The surface that this binder covered on its target, an HTH marR-type domain-containing protein from Thermofilaceae, ran from a group of helices, over a glycine-containing turn, to a set of strands and their adjoining loop. It offered aromatic and aliphatic side chains, exposed backbone and scattered charges. The binder, a 69-residue miniprotein, laid two helices across it.

Target sequence: MDEYTRELRSREDKGSRLQLDILRALVVFGGSLWLSEVPSAIERLYLGRLPALQLDTESVERAVSSLAAKGLVKAEERIRATEREGGERDRLIILADEKVRVSLTSDEVINEYYLSLSSELNTLRKS

Starting binder sequence: SKEAIKIILYLQLKNLKKKFKKFIKLYKSAIRKAKDEEKAEELEESFEDQAESFESMIEDIEEMLEELD

Here is the predicted structure of the unmutated complex.
């Protein structure tokens, strides 16, 4: 198990929780996330079970920097596809440590996300 | 249990493959519509980085499922 991810799970402060939620969202949403989309990605991860997040840009940047310093993610300046022609300049956060996926295989938040989607789809599919 | 883990991994795999298909359509369309070759190249860079992440995630889940069989 990745040691830093284990430490994050044991801490109760908001910064550690944000770092852990970014890793969870990376695992759920395909291994990369745009910096500008981190708050909405975390909201989707929790499927409306959290109050509306009011994460300031500085807090997200600090969390990403901490993860990058530990080698768990990397960040690249890239162009994000948007409704606008030519996209928008943003920072792409990429999962860089394969052990994170293993460390989060039994993560309760990730498991609840997938089980909730399965249950909701079955309920809605009945017609 | 082992069966519960397999079910969750299978749901993850199915969901990621679905997201990957939508992602490919989005970026291929955006690249095709770009009228500036430099912007098309920048979008291609973003596509490649994200596609590598999707492929790596999918491969790891498939490997984990094989180990549980």
């Amino acid at each position: 198990m990745d040691e830093y991810t284990r430490e994050l799970r044991s801490r109760e402060d908001k910064g550690s929780r944000l770092q852990l939620d970014i890793l969870r969202a990376l695992v759920v949403f395909g291994g990369s996330l745009w910096l500008s989309e981190v708050p909405s990605a975390i909201e989707r991860l929790y499927l409306g079970r959290l109050p509306a997040l009011q994460l300031d840009t500085e807090s997200v940047e600090r969390a990403v920097s901490s993860l990058a310093a530990k080698g768990l993610v990397k960040a690249e300046e890239r162009i994000r596809a948007t409704e606008r022609e030519g996209g928008e300049r943003d920072r792409l956060i990429i999962l860089a440590d394969e052990k994170v996926r293993v460390s989060l295989t039994s993560d309760e938040v990730i498991n609840e996300y997938y089980l909730s989607l399965s249950s909701e789809l079955n309920t809605l599919r009945k017609s | 249990s082992k069966e519960a883990i397999k079910i969750i991994l299978y749901l993850q795999l199915k969901n990621l493959k679905k997201k990957f298909k939508k992602f490919i359509k989005l970026y291929k369309s955006a690249i095709r519509k770009a009228k500036d070759e430099e912007k098309a190249e920048e979008l291609e860079e973003s596509f490649e980085d994200q596609a590598e992440s999707f492929e790596s995630m999918i491969e790891d889940i498939e490997e984990m499922l094989e180990e549980l069989d």

All structures and outcomes here were computed, and none was checked by experiment. Each step made one or more replacements in the baseline, the best binder up to that point.

The first step combined p.Lys19Trp, p.Leu26Phe, p.Leu43Ala and p.Gln50Lys, and this form was predicted to grip the target far less tightly than the starting design. Originally, binder Lys19 had rested on target Phe29, Leu26 and Leu43 on target Ala81, and Gln50 on target Trp34 and Leu92. The variant could not be placed reliably, so there were no new contacts to read and no single replacement to blame. All four were dropped.

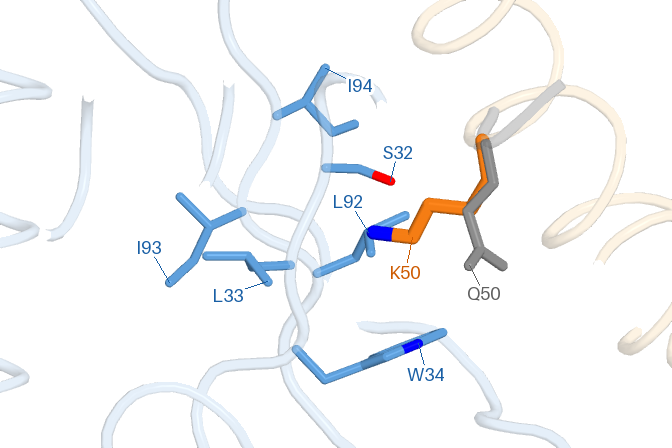
The p.Gln50Lys replacement, laid onto the earlier pose near target Trp34 and Leu92, with the old side chain gray, the new one orange and target residues blue. Here and below, any dashes link polar atoms that lie close in one sampled model; only those that persist from model to model count as bonds in the text.

After p.Gln12Phe, predicted affinity was reduced. Gln12, in the binder's first helix, had lain against target Tyr114, and the phenylalanine kept that contact while reaching target Val27 and Val28. The added contacts did not explain the loss, though a rigid ring may have fitted less well than a flexible amide. Glutamine stayed.

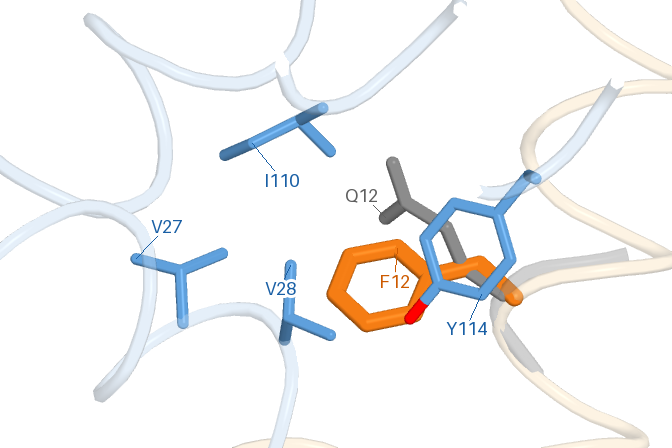
The p.Gln12Phe replacement beside target Val27, Val28 and Tyr114.

Modelled binding by the p.Lys19Arg variant surpassed that of the baseline. Like the lysine, this first-helix arginine leaned on target Phe29, but it also hydrogen-bonded to target Tyr113. The guanidinium group's reach probably made that possible, and the bond apparently outweighed the nearby positive charge of target Arg44. The replacement was carried forward.

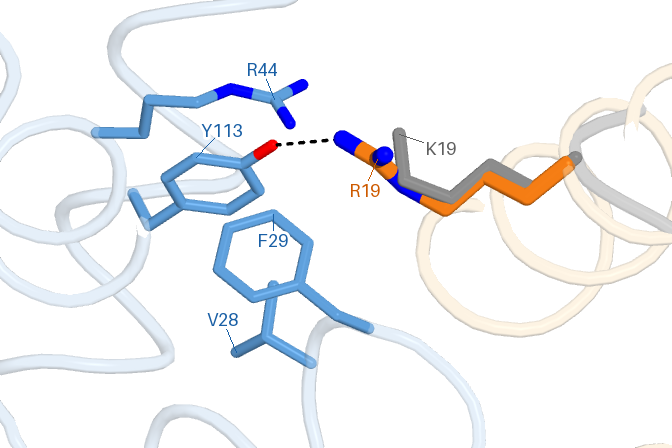
The p.Lys19Arg replacement with target Phe29, Arg44 and Tyr113.

Next came p.Ile8Leu with p.Gln50Ile, and computed affinity increased. Binder Leu8 met target Asn111 and Leu115, as isoleucine had. In the second helix, Ile50 gave up glutamine's hydrogen bond to target Trp34 but remained against that ring and target Leu92, a patch that plausibly preferred a nonpolar partner. Elsewhere, binder Lys35 gained a backbone hydrogen bond to target Glu85. Neither replacement was tested alone, and both entered the baseline.

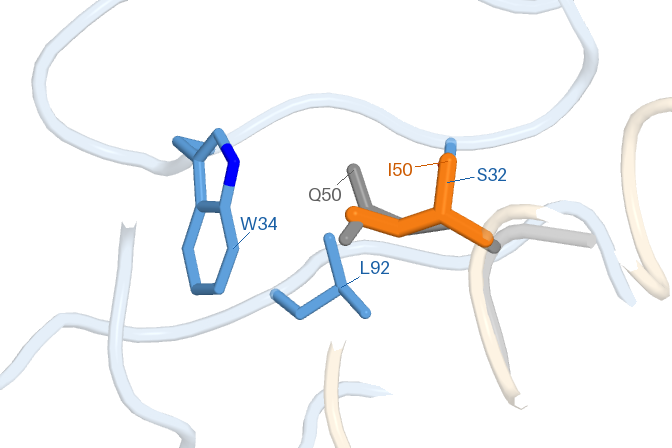
The p.Gln50Ile replacement beside target Trp34 and Leu92.

The form carrying p.Leu11Ile, p.Arg19His, p.Leu43Val and p.Ser46Thr was predicted to hold the target much less tightly. In the baseline, Leu11 and Leu43 had made packing contacts, Arg19 had bonded to target Tyr113, and Ser46 to the backbone of target Ile79. No dependable arrangement emerged for the variant. Three new beta-branched residues may have strained the helices, or histidine may have been too short, but these causes could not be separated. The set was discarded.

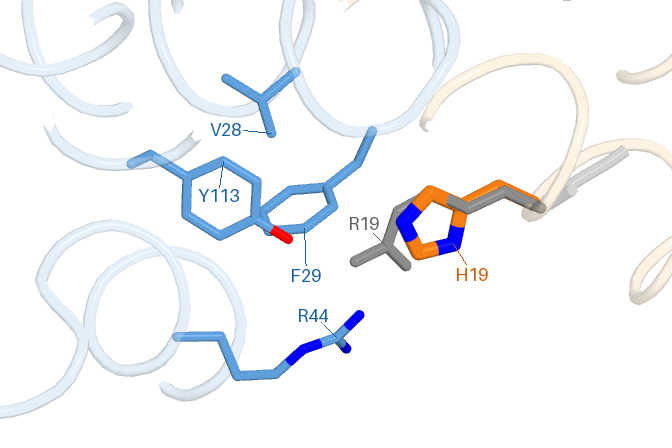
The p.Arg19His replacement, laid onto the earlier pose near target Phe29, Arg44 and Tyr113.

With p.Ser53Ala, predicted affinity was essentially unchanged. Serine and alanine both sat against target Gly31 from the binder's second helix, suggesting that the hydroxyl contributed little. The baseline was kept.

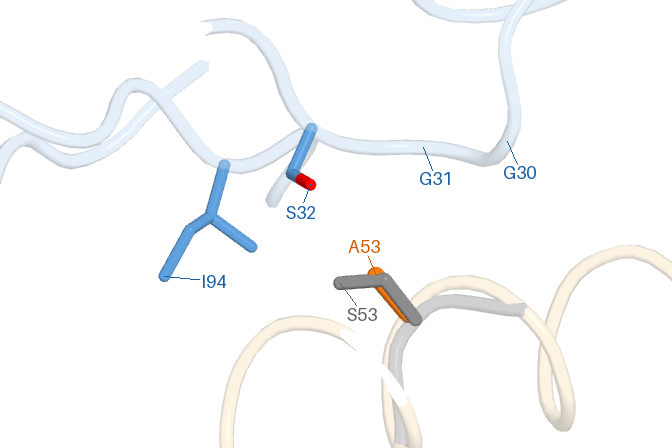
The p.Ser53Ala replacement near target Gly30, Gly31 and Ile94.

Computed binding by the p.Lys33Arg variant resembled that of the baseline. Lys33, late in the binder's first helix, had only grazed target Glu85. Arginine also brushed target Thr82 and Glu83 but formed no salt bridge with that acidic loop, and the baseline stood.

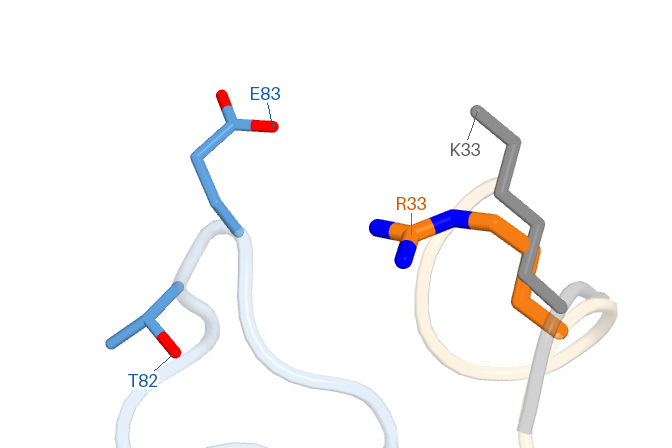
The p.Lys33Arg replacement near target Thr82 and Glu83.

The p.Lys35Arg variant's predicted affinity was maintained. Either residue, in the loop joining the binder's helices, lay against target Glu85 and made a backbone hydrogen bond with it, which presumably did not depend on the choice of basic side chain. Lysine remained.

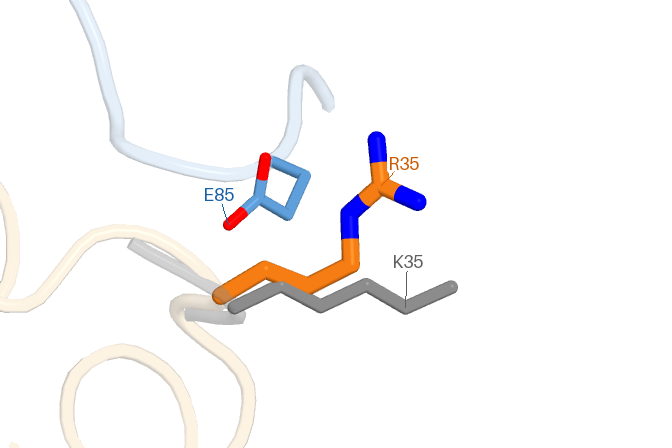
The p.Lys35Arg replacement beside target Glu85.

With p.Leu9Ser, p.Leu11Gln, p.Gln12Tyr and p.Asp49His, the binder was expected to grip less tightly. Ser9 had no persistent contact, Gln11 kept target Ser118 but lost Leu121, and Tyr12 added target Val27. Binder His49 exchanged aspartate's salt bridge to target Arg78 for a hydrogen bond, although binder Glu45 picked up a bridge there. Binder Arg19 also lost its bond to target Tyr113. Any of these could have contributed, and the set was rejected.

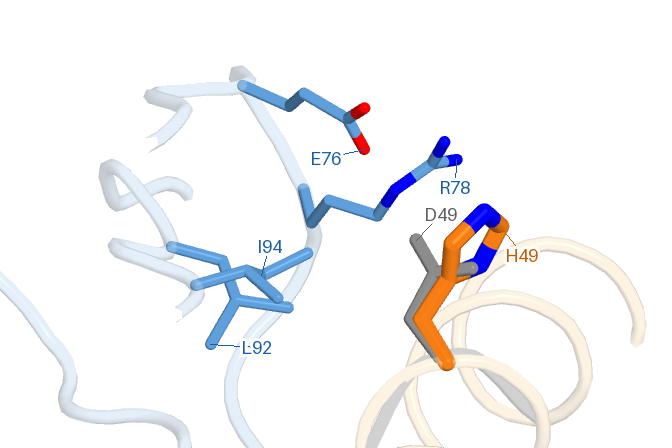
The p.Asp49His replacement with target Glu76, Arg78 and Ile94.

Modelled affinity after p.Phe54Leu was reduced. Phe54, in the binder's second helix, had covered target Phe29 and Gly30. Leucine preserved the backbone-to-backbone hydrogen bond with Gly30 but no longer reached Phe29, and the bond from binder Arg19 to target Tyr113 disappeared. The ring may have helped organize that whole corner, and it was retained.

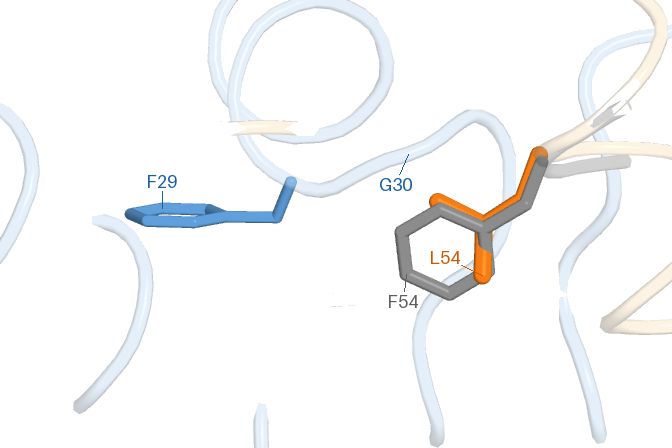
The p.Phe54Leu replacement beside target Phe29 and Gly30.

Predicted binding by the p.Lys14Tyr variant was much like the baseline's. Neither side chain at this first-helix position engaged the target consistently, which probably accounted for the indifference. The replacement was left behind.

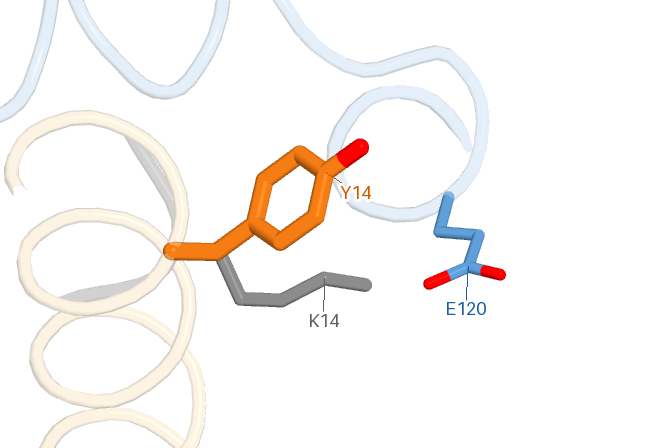
The p.Lys14Tyr replacement with target Glu120.

When p.Lys33Arg, p.Ser53Ala, p.Asp60Val and p.Met64Gln were combined, computed affinity increased. Binder Val60 surrendered a salt bridge to target Arg101 and instead nestled against Arg101 and Val102. Where binder Met64 had scarcely reached target Thr105, glutamine hydrogen-bonded to it and to the backbone of target Val102. Binder Gln12 also gained a bond to the backbone of Thr105. Arg33 and Ala53 made the same contacts as in their neutral single variants, so the gain probably came from position 60, position 64 or both, though neither was isolated. All four joined the baseline.

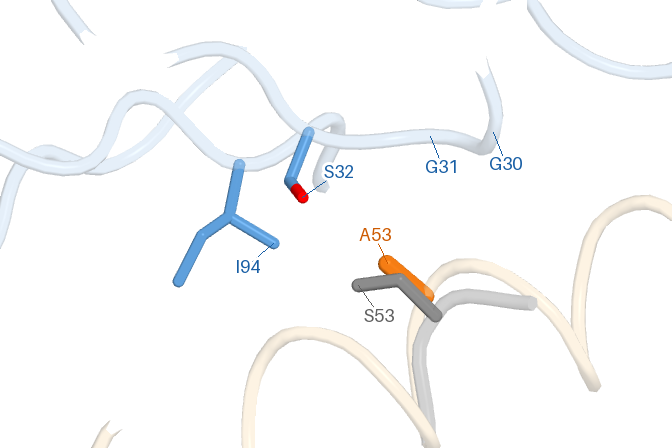
The p.Ser53Ala replacement with target Gly30, Gly31, Ser32 and Ile94.

The p.Leu26Val form was predicted to grip about as tightly as this new baseline. Leucine in the first helix had rested on target Ala81, whereas the shorter valine only skimmed it, so that contact seemed to matter little. Leucine was kept.

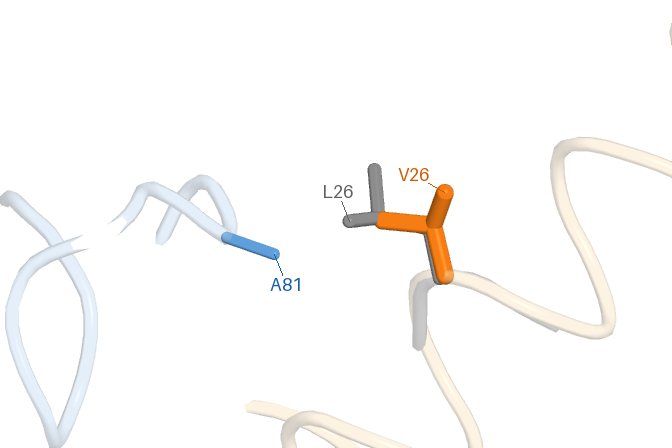
The p.Leu26Val replacement near target Ala81.

After p.Ile50Met and p.Ala53Glu, expected affinity was reduced. Binder Met50 still met target Trp34 and Leu92, while Glu53 added contact with target Ile94 and a salt bridge to Arg101. However, binder Asp49 lost its packing against Ile94, as did binder Gln12 against target Thr105. Glutamate may have crowded the turn, or flexible methionine may have settled less well than isoleucine. Neither was adopted.

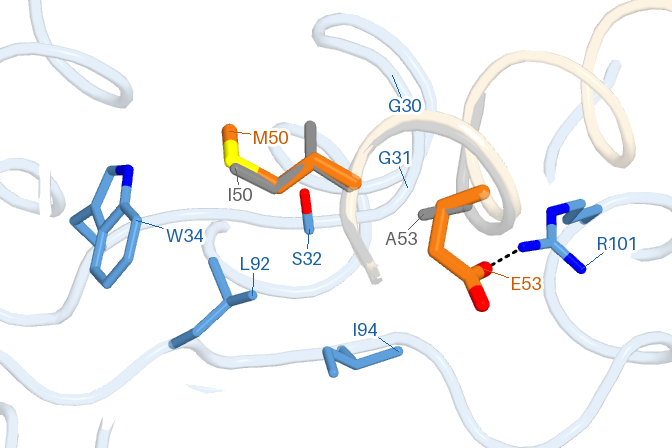
The p.Ala53Glu and p.Ile50Met replacements with target Gly31, Trp34, Leu92, Ile94 and Arg101.

Modelled binding by the p.Asn15Met variant resembled that of the baseline. In the first helix, methionine kept asparagine's contact with target Tyr114 and extended to target Leu117. The extra nonpolar contact brought no evident benefit, and asparagine stayed.

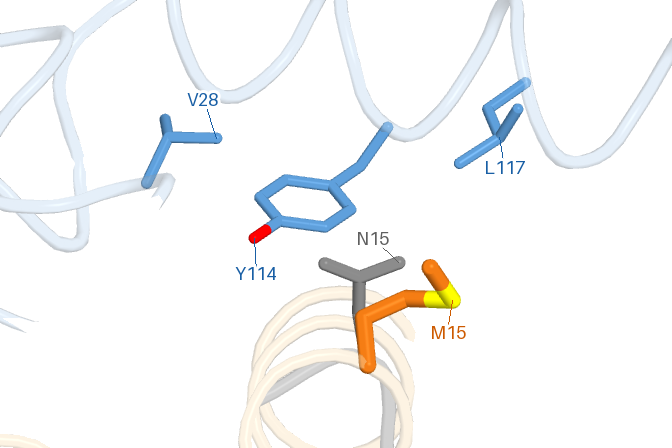
The p.Asn15Met replacement beside target Tyr114 and Leu117.

The p.Leu16Phe variant's predicted affinity decreased. Binder Leu16 had lightly touched the target from Val27 to Gly30, and phenylalanine pressed against Val27, Val28 and Gly30. Meanwhile, binder Gln64 lost its bond to target Val102, and binder Gln12 and Ser56 lost packing against target Thr105 and Arg101, respectively. The larger ring may have propped the neighboring interface apart, and it was not kept.

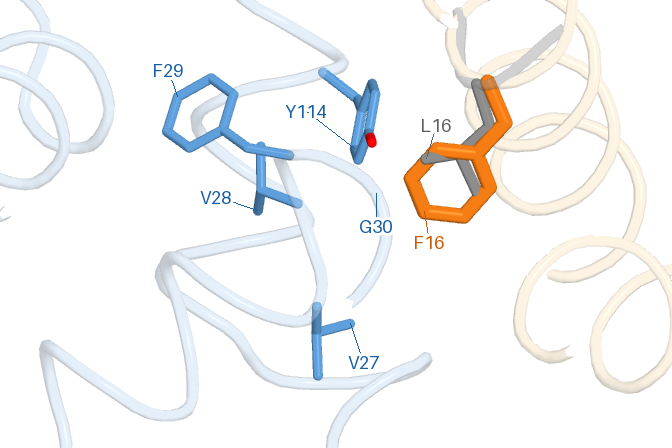
The p.Leu16Phe replacement with target Val27, Val28, Phe29 and Gly30.

The best design therefore carried p.Ile8Leu, p.Lys19Arg, p.Lys33Arg, p.Gln50Ile, p.Ser53Ala, p.Asp60Val and p.Met64Gln. It was predicted to bind far better than the starting design, with a confidently modelled interface.

Final binder sequence: SKEAIKILLYLQLKNLKKRFKKFIKLYKSAIRRAKDEEKAEELEESFEDIAEAFESMIEVIEEQLEELD

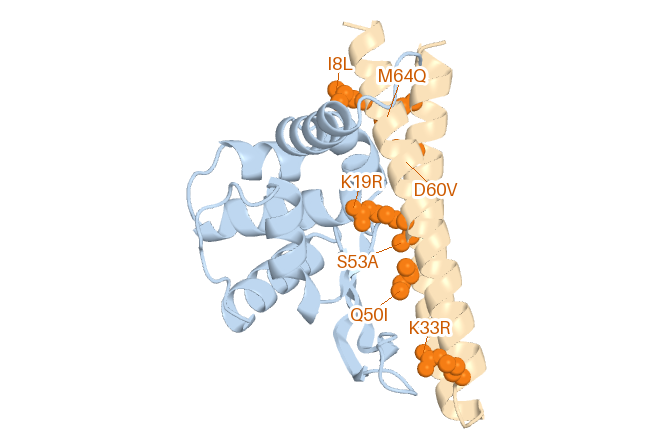
The whole final complex, with the target pale blue, the binder pale orange and side chains that differ from the start as orange spheres.

Along the binder's first helix, the predictions favored arginine at 19, spanning target Phe29 and Tyr113, the only gain traced to a single replacement. They also favored glutamine at 12 and leucine at 16 over phenylalanine. Leucine at 8 and isoleucine at 50 were preferred as a pair, facing target Leu115 and Trp34, respectively. On the second helix, the preferred design had a small residue at 53 and an aromatic ring at 54 against the glycine turn, with valine at 60 and glutamine at 64 together against the target helix bearing Arg101 and Thr105. It retained binder Asp49 opposite target Arg78, and the bonds from binder Tyr27 and Ser46 to target backbone, though none of these was tested alone.

Binder positions 14, 15, 26, 33 and 35 tolerated the single replacements tried. The predictions argued against aromatic bulk at 12 or 16, against removing the ring at 54, and against lengthening 50 and 53 together. Extra contacts alone were a poor guide, and the favored side chains were those that suited their own patch while leaving the neighboring hydrogen bonds intact.